# Mutations in an Antibody Fv Against the Bacterial Toxin RelE

Target, the addiction module toxin RelE: MRIVNRQITDQAKRKYTDCKKSINCWITECEKVIWNTTQDIKNKYRTASFLHNNIVIFNIKGNTYRLVIKVAYKNKTVYIIWFGTHEDYQKKDWEKADKGATDE

Starting binder, an antibody Fv: VH: EVQLQQSGPGLVKPSQTLSLTCAISGDSLSKLFRYWNWIRQSPSRGLEWLGRTYRNFGWINDYAVSVKSRITINPDTSKNQFSLQLNSVTPEDTAVYYCARDRFSISSDPLSYTLGVWGQGTMVTVSS VL: QAVVTQPASVSGSPGQSITISCTGTSSDVRGFDYVSWYQQHPGKAPKLIIYENSKRPSGISYRFSGSKSGNTASLTISGLQAEDEANYYCSSFFDYHSFGGGTKVTVL

Predicted structure:
Amino acid sequence: MRIVNRQITDQAKRKYTDCKKSINCWITECEKVIWNTTQDIKNKYRTASFLHNNIVIFNIKGNTYRLVIKVAYKNKTVYIIWFGTHEDYQKKDWEKADKGATDE
Amino acid sequence: EVQLQQSGPGLVKPSQTLSLTCAISGDSLSKLFRYWNWIRQSPSRGLEWLGRTYRNFGWINDYAVSVKSRITINPDTSKNQFSLQLNSVTPEDTAVYYCARDRFSISSDPLSYTLGVWGQGTMVTVSS
Amino acid sequence: QAVVTQPASVSGSPGQSITISCTGTSSDVRGFDYVSWYQQHPGKAPKLIIYENSKRPSGISYRFSGSKSGNTASLTISGLQAEDEANYYCSSFFDYHSFGGGTKVTVL
Repeated sequence: MRIVNRQITDQAKRKYTDCKKSINCWITECEKVIWNTTQDIKNKYRTASFLHNNIVIFNIKGNTYRLVIKVAYKNKTVYIIWFGTHEDYQKKDWEKADKGATDE
Repeated sequence: EVQLQQSGPGLVKPSQTLSLTCAISGDSLSKLFRYWNWIRQSPSRGLEWLGRTYRNFGWINDYAVSVKSRITINPDTSKNQFSLQLNSVTPEDTAVYYCARDRFSISSDPLSYTLGVWGQGTMVTVSS
Repeated sequence: QAVVTQPASVSGSPGQSITISCTGTSSDVRGFDYVSWYQQHPGKAPKLIIYENSKRPSGISYRFSGSKSGNTASLTISGLQAEDEANYYCSSFFDYHSFGGGTKVTVL
């Protein structure tokens, strides 16, 4: 898969030095493969969560961190949209975070 | 409705710092999936993306390679504004400067990475 | 950096259709998956008219249509009107926004 917004994970590796190896592993694996369906991701990442609109949530370094992406399967592209601790992830309302997204 | 209102001086002397501000109404600077851009336009270069700032676990800045040594984009959450500073300007930095918002939508109808909201533009002349 | 190219000018008569091409010319054409088009009248900010290759924002006339095939995107303006005389820019995003050089549309 092609990865967009890598700056999010690059800065996360600098802020959370204990997740650097786990993030690099995820990036290397993501760039190495092509995902055509959600099942392709589930086969490799059994603990991943799947939301509406092709949003996938990965556990990074066990349950310590969350990586949130959007997958464009047709374009073989992953958009990194958020990284943070499990605690910060739980505080966010992901449905409301997209509200007001439509242009006016 | 979302509106972007620009302010700042239109004349800057060579070697000085260009400084502009973009005020946001109808949206919040600190919300996820909003990207706050500076873009400039000149007859010789056309439209040129300069950089962006956005919120994640903290503030993230992405700058165009052509200006990365001279540019700073600062969010101000208390004023709901973001600024552009461009150091060591030359006459080649003469342009109309725009702020613009793009969004990464997680909905089924995304306007992701599209500059749907623009400021009014600020003509900046770099002249002695 | 991805390079995006457009013709410098296109002209047409009122009521005709015109098409503006936009071509990704870098070795990494993957940055050309989603193309946007902007209309700019003199003295005004650019206005988004097409996004995701072919979608129209609310309030944009159906006379504007977009398409993409491979590394070439097209904007078609049908039923050409005097108000369509403007500069038109294509854009793509891959970690940064790339703009075409712009196309001046003249209505004869």

All structures, and the direction of every change in binding, were computed and have not been confirmed by measurement. Binder residues carry the prefix H: or L: and are numbered sequentially along each chain; residues without a prefix belong to the target.

## Trial 1: H:Phe57→Ile, H:Ile106→Leu, H:Pro110→Glu

H:Phe57, in CDR-H2, lay against Gln11, Ala12 and Lys15. In CDR-H3, H:Ile106 packed on Ile55 and Asp98 and made backbone hydrogen bonds to Asn53 and Asp98, while H:Pro110 only grazed Lys70. The triple mutant looked like a better binder than the starting design in the predictions, and became the incumbent. H:Ile57 now reached Tyr16 and Phe83 as well as Ala12 and Lys15. H:Leu106 kept Ile55 and Asp98 and added Ala97, and H:Glu110 had no steady contact. The wider aliphatic packing may have helped, but the three mutations were not separated.

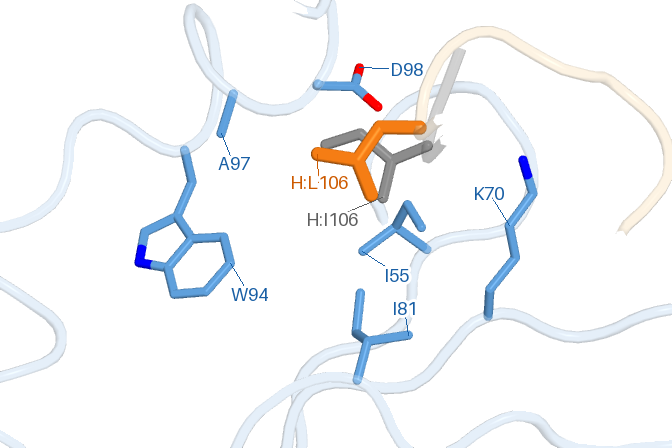
Close-up of H:Ile106→Leu, with the old side chain in gray, the new one in orange and target residues, including Ile55, Ala97 and Asp98, in blue. Only one of the repeated predictions is pictured each time, with dashes for its possible hydrogen bonds; the text follows the consensus of the predictions, so the two can differ.

## Trial 2: H:Asn56→Gly, H:Ile57→Gln

Both positions are in CDR-H2. H:Asn56 packed on Ile8 and Trp82, and its side chain hydrogen-bonded to the backbone of Phe83; H:Ile57 had the contacts just described. The double mutation was a predicted loss for binding, and the incumbent stayed. H:Gly56 merely brushed Trp82, and H:Gln57 kept only Ala12. Glycine has no side chain with which to replace the lost hydrogen bond, which probably contributed, as may the polar glutamine.

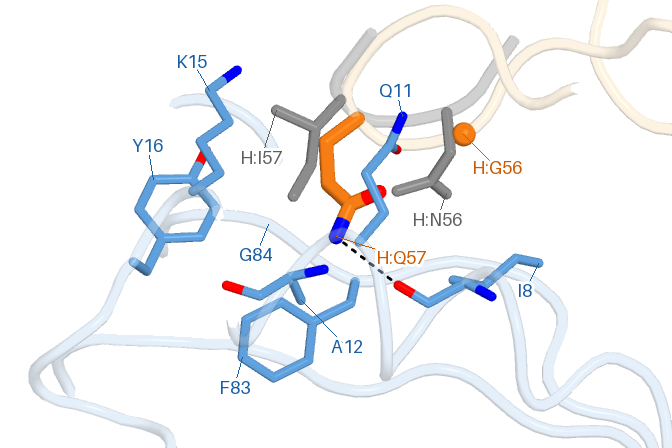
Close-up of H:Ile57→Gln and H:Asn56→Gly, with target residues including Ile8, Ala12, Lys15 and Phe83.

## Trial 3: H:Tyr54→Pro, H:Leu106→Val, H:Ser107→Gln

H:Tyr54, in CDR-H2, packed on Ile8. H:Leu106 held Ile55, Ala97 and Asp98, with backbone hydrogen bonds to Asn53 and Lys70, and its neighbor H:Ser107 lightly touched Asn53 and Asp98. From what the model said, the combination very likely diminished binding, and by a wide margin; the incumbent was retained. The variant could not be placed reliably on the target, so there were no new contacts to explain the result or divide the blame.

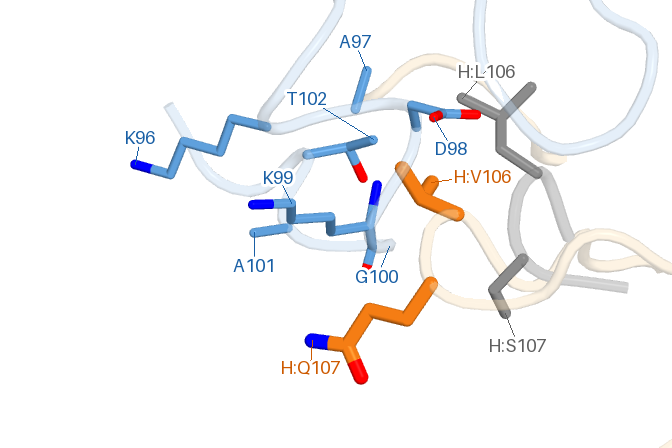
Close-up of H:Leu106→Val and H:Ser107→Gln, the variant laid onto the earlier design's pose, with target residues including Ala97, Asp98 and Gly100.

## Trial 4: H:Asp109→Pro, H:Leu111→Tyr

Neither of these CDR-H3 residues had a steady contact with the target beforehand. The pair probably improved binding, according to the prediction, and was carried forward as the new incumbent. H:Pro109 lightly touched Asn53 and Lys70. H:Tyr111 packed on Lys70, Val71, Ala72 and Tyr79, hydrogen-bonded to Asn54, and reached the backbone of Val71 with its side chain. A tyrosine offers both an aromatic face and a polar hydroxyl, which plausibly suited this mixed surface, although H:Pro109 arrived with it.

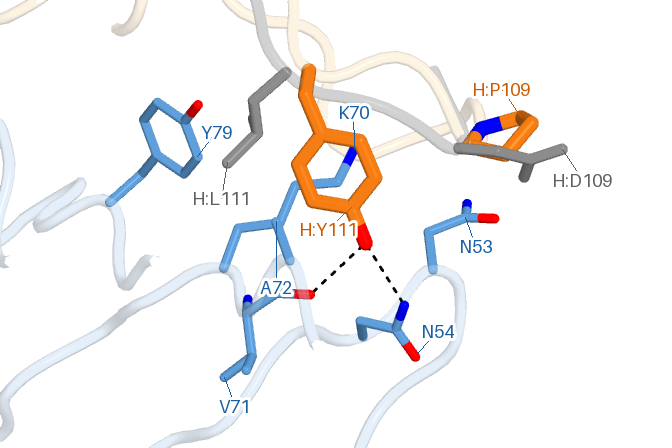
Close-up of H:Leu111→Tyr and H:Asp109→Pro, with target residues including Asn54, Lys70, Val71 and Tyr79.

## Trial 5: H:Gly26→Met, H:Leu106→Arg

H:Gly26, in CDR-H1, had no steady target contact. H:Leu106 packed on Ile55, Trp94 and Asp98 and made backbone hydrogen bonds to Asn53 and Asp98. Predicted binding to the target was examined for this variant, and the result was a large loss relative to the incumbent, which stood. H:Met26 still touched nothing steadily, and H:Arg106 lost every contact of the leucine. The whole pose shifted, and H:Leu32 came away from Trp82. A long, charged side chain was probably a poor substitute in a place that had held a greasy one.

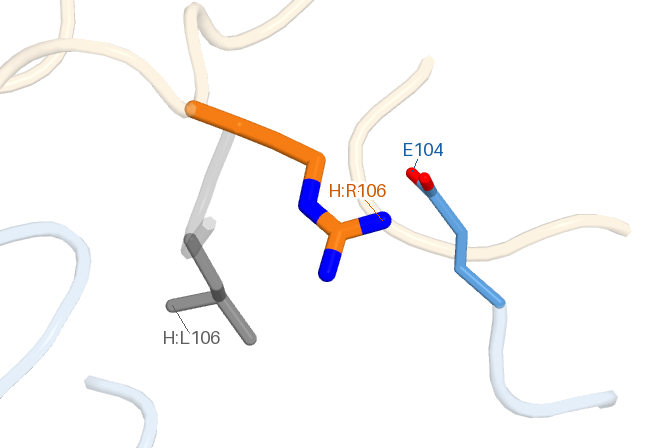
Close-up of H:Leu106→Arg, the old binder laid onto the new pose, with target residue Glu104.

## Trial 6: H:Leu32→Tyr, H:Gly58→Arg

H:Leu32, in CDR-H1, packed on Trp82, and H:Gly58, in CDR-H2, just met Gln11. The binder with both mutations was predicted to be a far weaker hit than the incumbent, which was kept. H:Tyr32 still covered Trp82 and added Lys92, so its contacts suggest no fault. H:Arg58, however, packed on Lys15, placing two positive charges close together; their repulsion is a likely, though unisolated, cause.

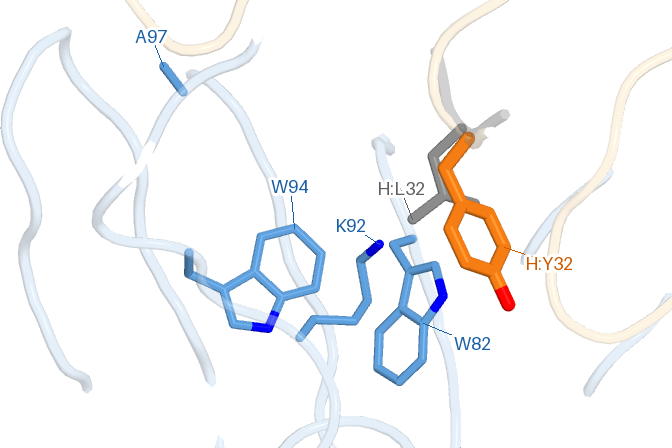
Close-up of H:Leu32→Tyr, with target residues Trp82, Lys92, Trp94 and Ala97.

## Trial 7: H:Arg34→Leu, H:Arg52→Thr, H:Tyr54→Ser

H:Arg34, in CDR-H1, lightly touched Ala97, Asp98 and Gly100. In CDR-H2, H:Arg52 hydrogen-bonded to Asn5 and H:Tyr54 packed on Ile8. The triple mutant looked like a much worse binder than the incumbent by prediction, and was dropped. Its placement on the target was too uncertain to read contacts from. Two positive charges and an aromatic ring had gone at once, and the model could not show which mattered most.

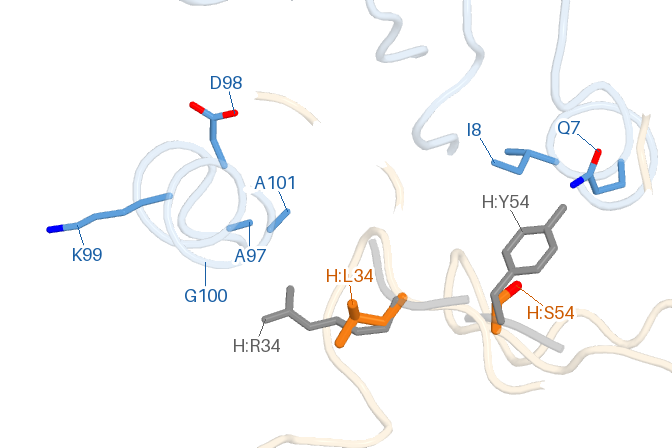
Close-up of H:Arg34→Leu and H:Tyr54→Ser, with target residues including Ile8, Ala97, Asp98 and Gly100.

## Trial 8: H:Tyr54→Ser, H:Tyr111→Phe, L:Tyr34→Ser

H:Tyr54 again began on Ile8, and H:Tyr111 had the packing and hydrogen bonds gained in Trial 4. L:Tyr34, in CDR-L1, hydrogen-bonded to Asn75. Together the mutations were a predicted loss for binding, and the incumbent remained. H:Ser54 and L:Ser34 made no steady contact. H:Phe111 still packed on Lys70 and Tyr79 but lost both hydrogen bonds, as expected without a hydroxyl. Each change removed something, so the loss cannot be assigned to one.

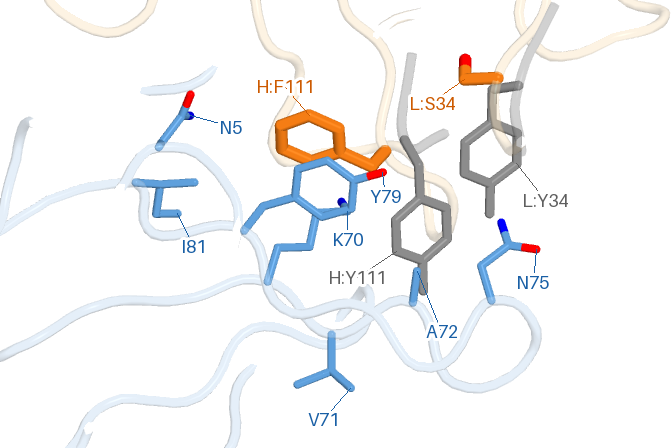
Close-up of H:Tyr111→Phe and L:Tyr34→Ser, with target residues including Lys70, Val71, Asn75 and Tyr79.

## Trial 9: H:Tyr54→His, L:Phe94→Glu

H:Tyr54 packed on Ile8, and L:Phe94, in CDR-L3, on Arg2 and Val4. From what the model said, this pair very likely diminished binding, and strongly; the incumbent was unchanged. H:His54 only skimmed Ile8. L:Glu94 formed a salt bridge with Arg2, but Val4 lost its contacts with both L:Phe94 and L:Asp95. The new charge pairing apparently did not repay the lost nonpolar packing, though the histidine may share the blame.

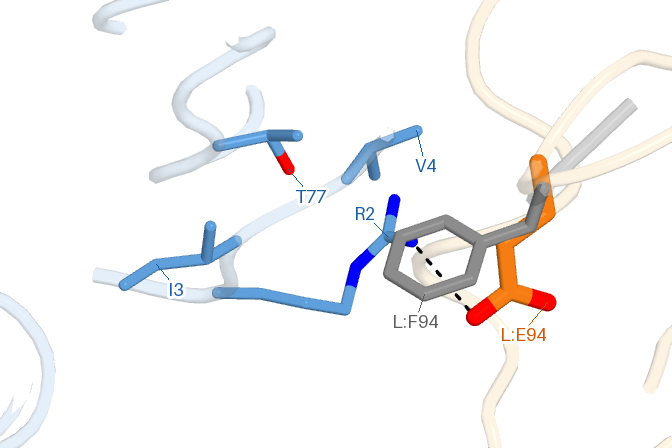
Close-up of L:Phe94→Glu, with target residues Arg2, Ile3, Val4 and Thr77.

## Trial 10: H:Arg34→Leu, H:Phe104→Val

H:Arg34 had its faint contacts with Ala97, Asp98 and Gly100, and H:Phe104, in CDR-H3, packed on Lys70, Tyr79 and Ile81. The double mutation probably made no difference to binding, in the model's estimate, so the incumbent was kept. H:Leu34 touched nothing steadily, and the smaller H:Val104 held only Ile81. The contacts alone would have suggested a loss, and they do not explain the parity.

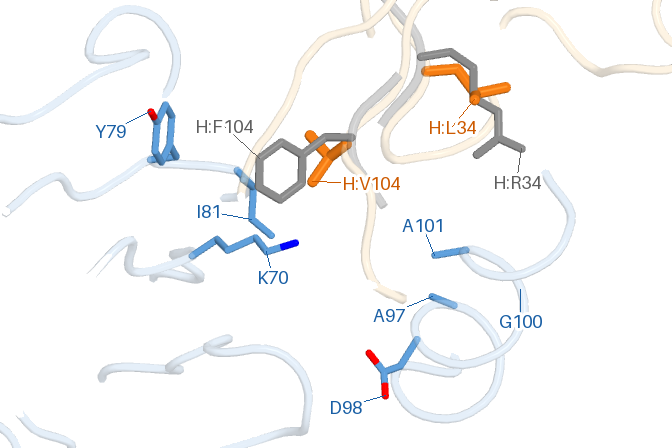
Close-up of H:Phe104→Val and H:Arg34→Leu, with target residues including Lys70, Tyr79, Ile81 and Asp98.

## Trial 11: H:Gly26→Asp, H:Ser107→Lys

H:Gly26 was clear of the target. H:Ser107 made backbone hydrogen bonds to Asn53 and Asp98, and a further hydrogen bond to Asp98. Predicted binding was examined for the pair, and the result was a loss relative to the incumbent, which was retained. H:Asp26 also stayed clear of the target. H:Lys107 kept the backbone bonds but not the additional one, and despite its charge formed no salt bridge with Asp98. That missing bond is a possible reason, but a modest one.

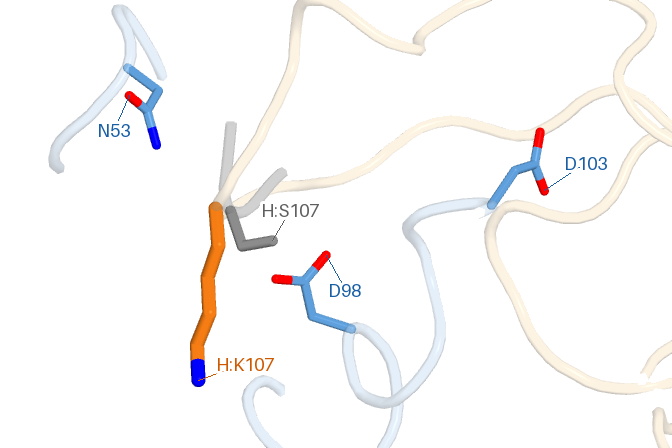
Close-up of H:Ser107→Lys, with target residues Asn53, Asp98 and Asp103.

## Trial 12: H:Asn56→Phe, H:Tyr111→Lys

H:Asn56 packed on Trp82 and bonded through its side chain to the backbone of Phe83. H:Tyr111 packed around Lys70 and Tyr79, with hydrogen bonds to Asn54 and the Val71 backbone. The binder with both mutations was predicted to be a much weaker hit than the incumbent, which stayed in place. No trustworthy pose emerged, so the contacts settle nothing; a lysine introduced near Lys70 would, however, be expected to meet like charge.

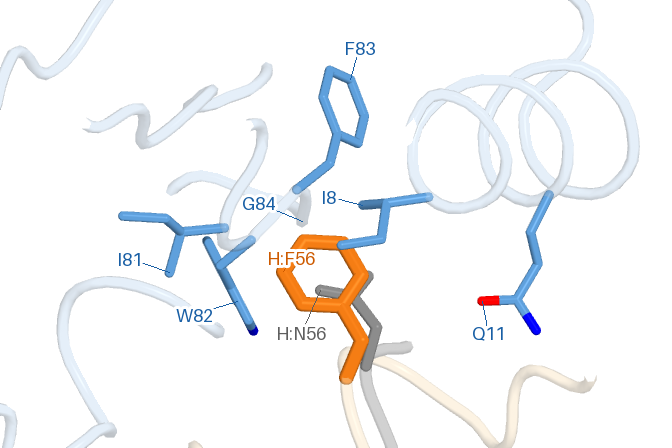
Close-up of H:Asn56→Phe, the variant laid onto the earlier design's pose, with target residues including Ile8, Trp82 and Phe83.

## Trial 13: H:Ile57→Val, H:Tyr113→Arg

H:Ile57 packed on Ala12, Lys15, Tyr16 and Phe83. H:Tyr113, in CDR-H3, hydrogen-bonded to Asn5 and packed on Tyr79. The variant looked like a better binder than the incumbent in the predictions, and replaced it. H:Val57 moved to Trp82 and Asp88, and H:Arg113 barely met Asn5. Elsewhere, H:Asn56 gained a backbone hydrogen bond to Trp82 and H:Tyr111 one to Asn5, while H:Arg52 lost its own to Asn5. The gain may stem from this rearrangement, but neither mutation was isolated.

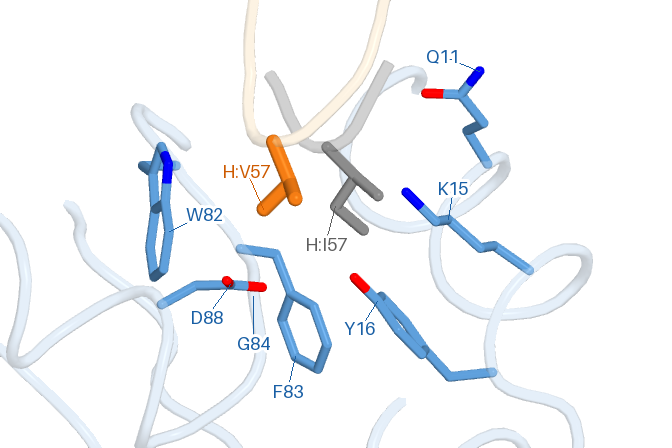
Close-up of H:Ile57→Val, with target residues including Lys15, Tyr16, Trp82, Phe83 and Asp88.

## Trial 14: H:Phe33→Tyr, H:Tyr111→Pro

H:Phe33, in CDR-H1, packed on Ile81 and Trp94. H:Tyr111 now hydrogen-bonded to Asn5 and packed on Lys70 and Tyr79. The pair was a predicted loss for binding, and the incumbent held. H:Tyr33 kept both its contacts. H:Pro111 packed on Lys70, Ala72 and Tyr79 but lost the hydrogen bond to Asn5, having no polar side-chain group to make it. H:Tyr54 picked up a bond to Asn5, yet H:Asn56 lost its backbone bond to Trp82.

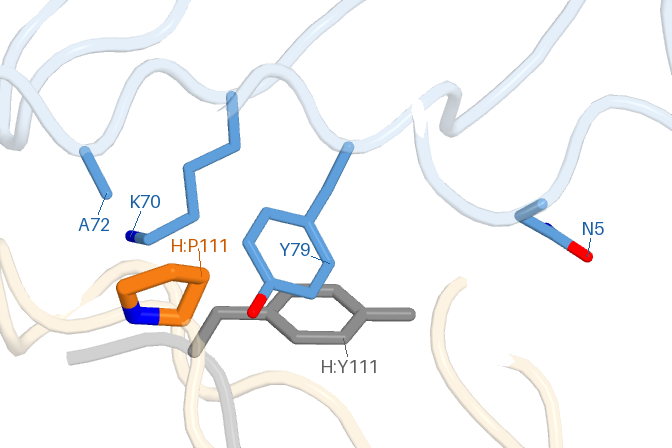
Close-up of H:Tyr111→Pro, with target residues Asn5, Lys70, Ala72 and Tyr79.

## Trial 15: H:Tyr111→Leu, L:Gly31→Asp, L:Tyr34→Phe

H:Tyr111 had the same contacts as in the previous trial. In CDR-L1, L:Gly31 grazed Arg2 and L:Tyr34 hydrogen-bonded to Asn75. From what the model said, the triple mutation likely diminished binding, and the incumbent was kept. H:Leu111 packed on Lys70, Ala72, Thr77 and Tyr79, and L:Asp31 formed a salt bridge with Arg2. The hydrogen bonds of both tyrosines were gone, however, a plausible reason for the loss, since neither replacement has a hydroxyl.

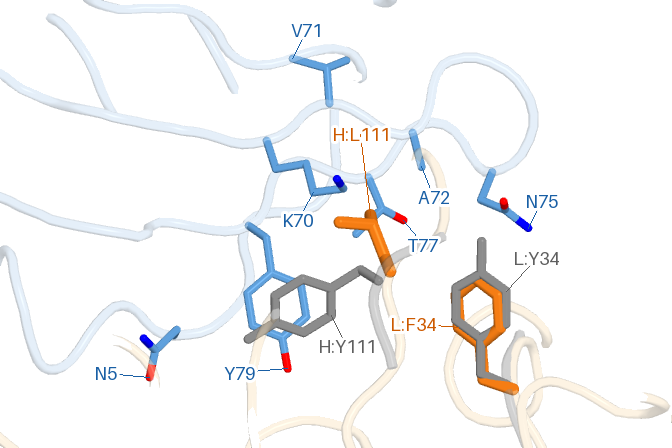
Close-up of H:Tyr111→Leu and L:Tyr34→Phe, with target residues including Asn5, Lys70, Asn75 and Tyr79.

## The Best Design

The best design was the variant from Trial 13, predicted to bind far better than the starting one. It carried H:Phe57→Val, H:Ile106→Leu, H:Asp109→Pro, H:Pro110→Glu, H:Leu111→Tyr and H:Tyr113→Arg.

Final binder: VH: EVQLQQSGPGLVKPSQTLSLTCAISGDSLSKLFRYWNWIRQSPSRGLEWLGRTYRNVGWINDYAVSVKSRITINPDTSKNQFSLQLNSVTPEDTAVYYCARDRFSLSSPEYSRTLGVWGQGTMVTVSS VL: QAVVTQPASVSGSPGQSITISCTGTSSDVRGFDYVSWYQQHPGKAPKLIIYENSKRPSGISYRFSGSKSGNTASLTISGLQAEDEANYYCSSFFDYHSFGGGTKVTVL

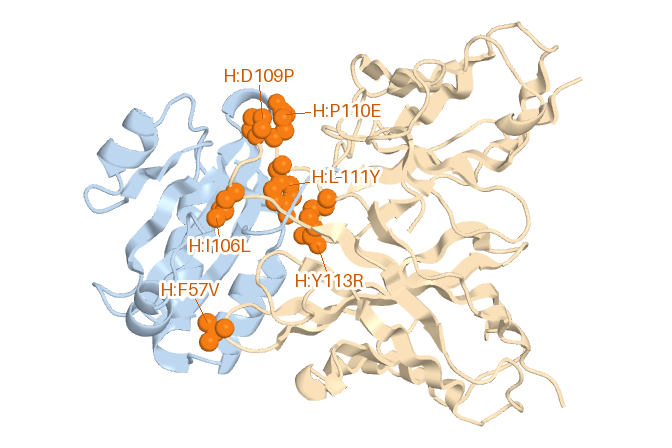
The whole final complex, with the target in pale blue, the binder in pale orange, and the side chains that differ from the start as orange spheres.

## What RelE Wants from a Binder

The predictions favor a CDR-H3 that sets a medium-sized aliphatic residue, leucine, at H:106 against Ile55, Trp94 and Asp98. Arginine there coincided with a large loss, and its partner mutation touched nothing; valine also fared badly, but in company. At H:111 they favor tyrosine, which combines packing on Lys70 and Tyr79 with hydrogen bonding. Phenylalanine, leucine, proline and lysine all accompanied losses, though never alone. Serine is the safer choice at H:107.

In CDR-H2, an aliphatic residue suits H:57, where isoleucine and then valine came with gains and glutamine with a loss. Asparagine at H:56 serves Trp82 and Phe83, and tyrosine at H:54 covers Ile8; every replacement tried at either position came with a loss, always alongside other mutations. Adding positive charge near Lys15 is best avoided.

On the light chain, the predictions favor an aromatic residue at L:94 near Val4, even over a salt bridge to Arg2, which L:Asp33 already supplies. They also favor a tyrosine at L:34 to bond with Asn75. H:104 seems more forgiving, since valine there came with no predicted change.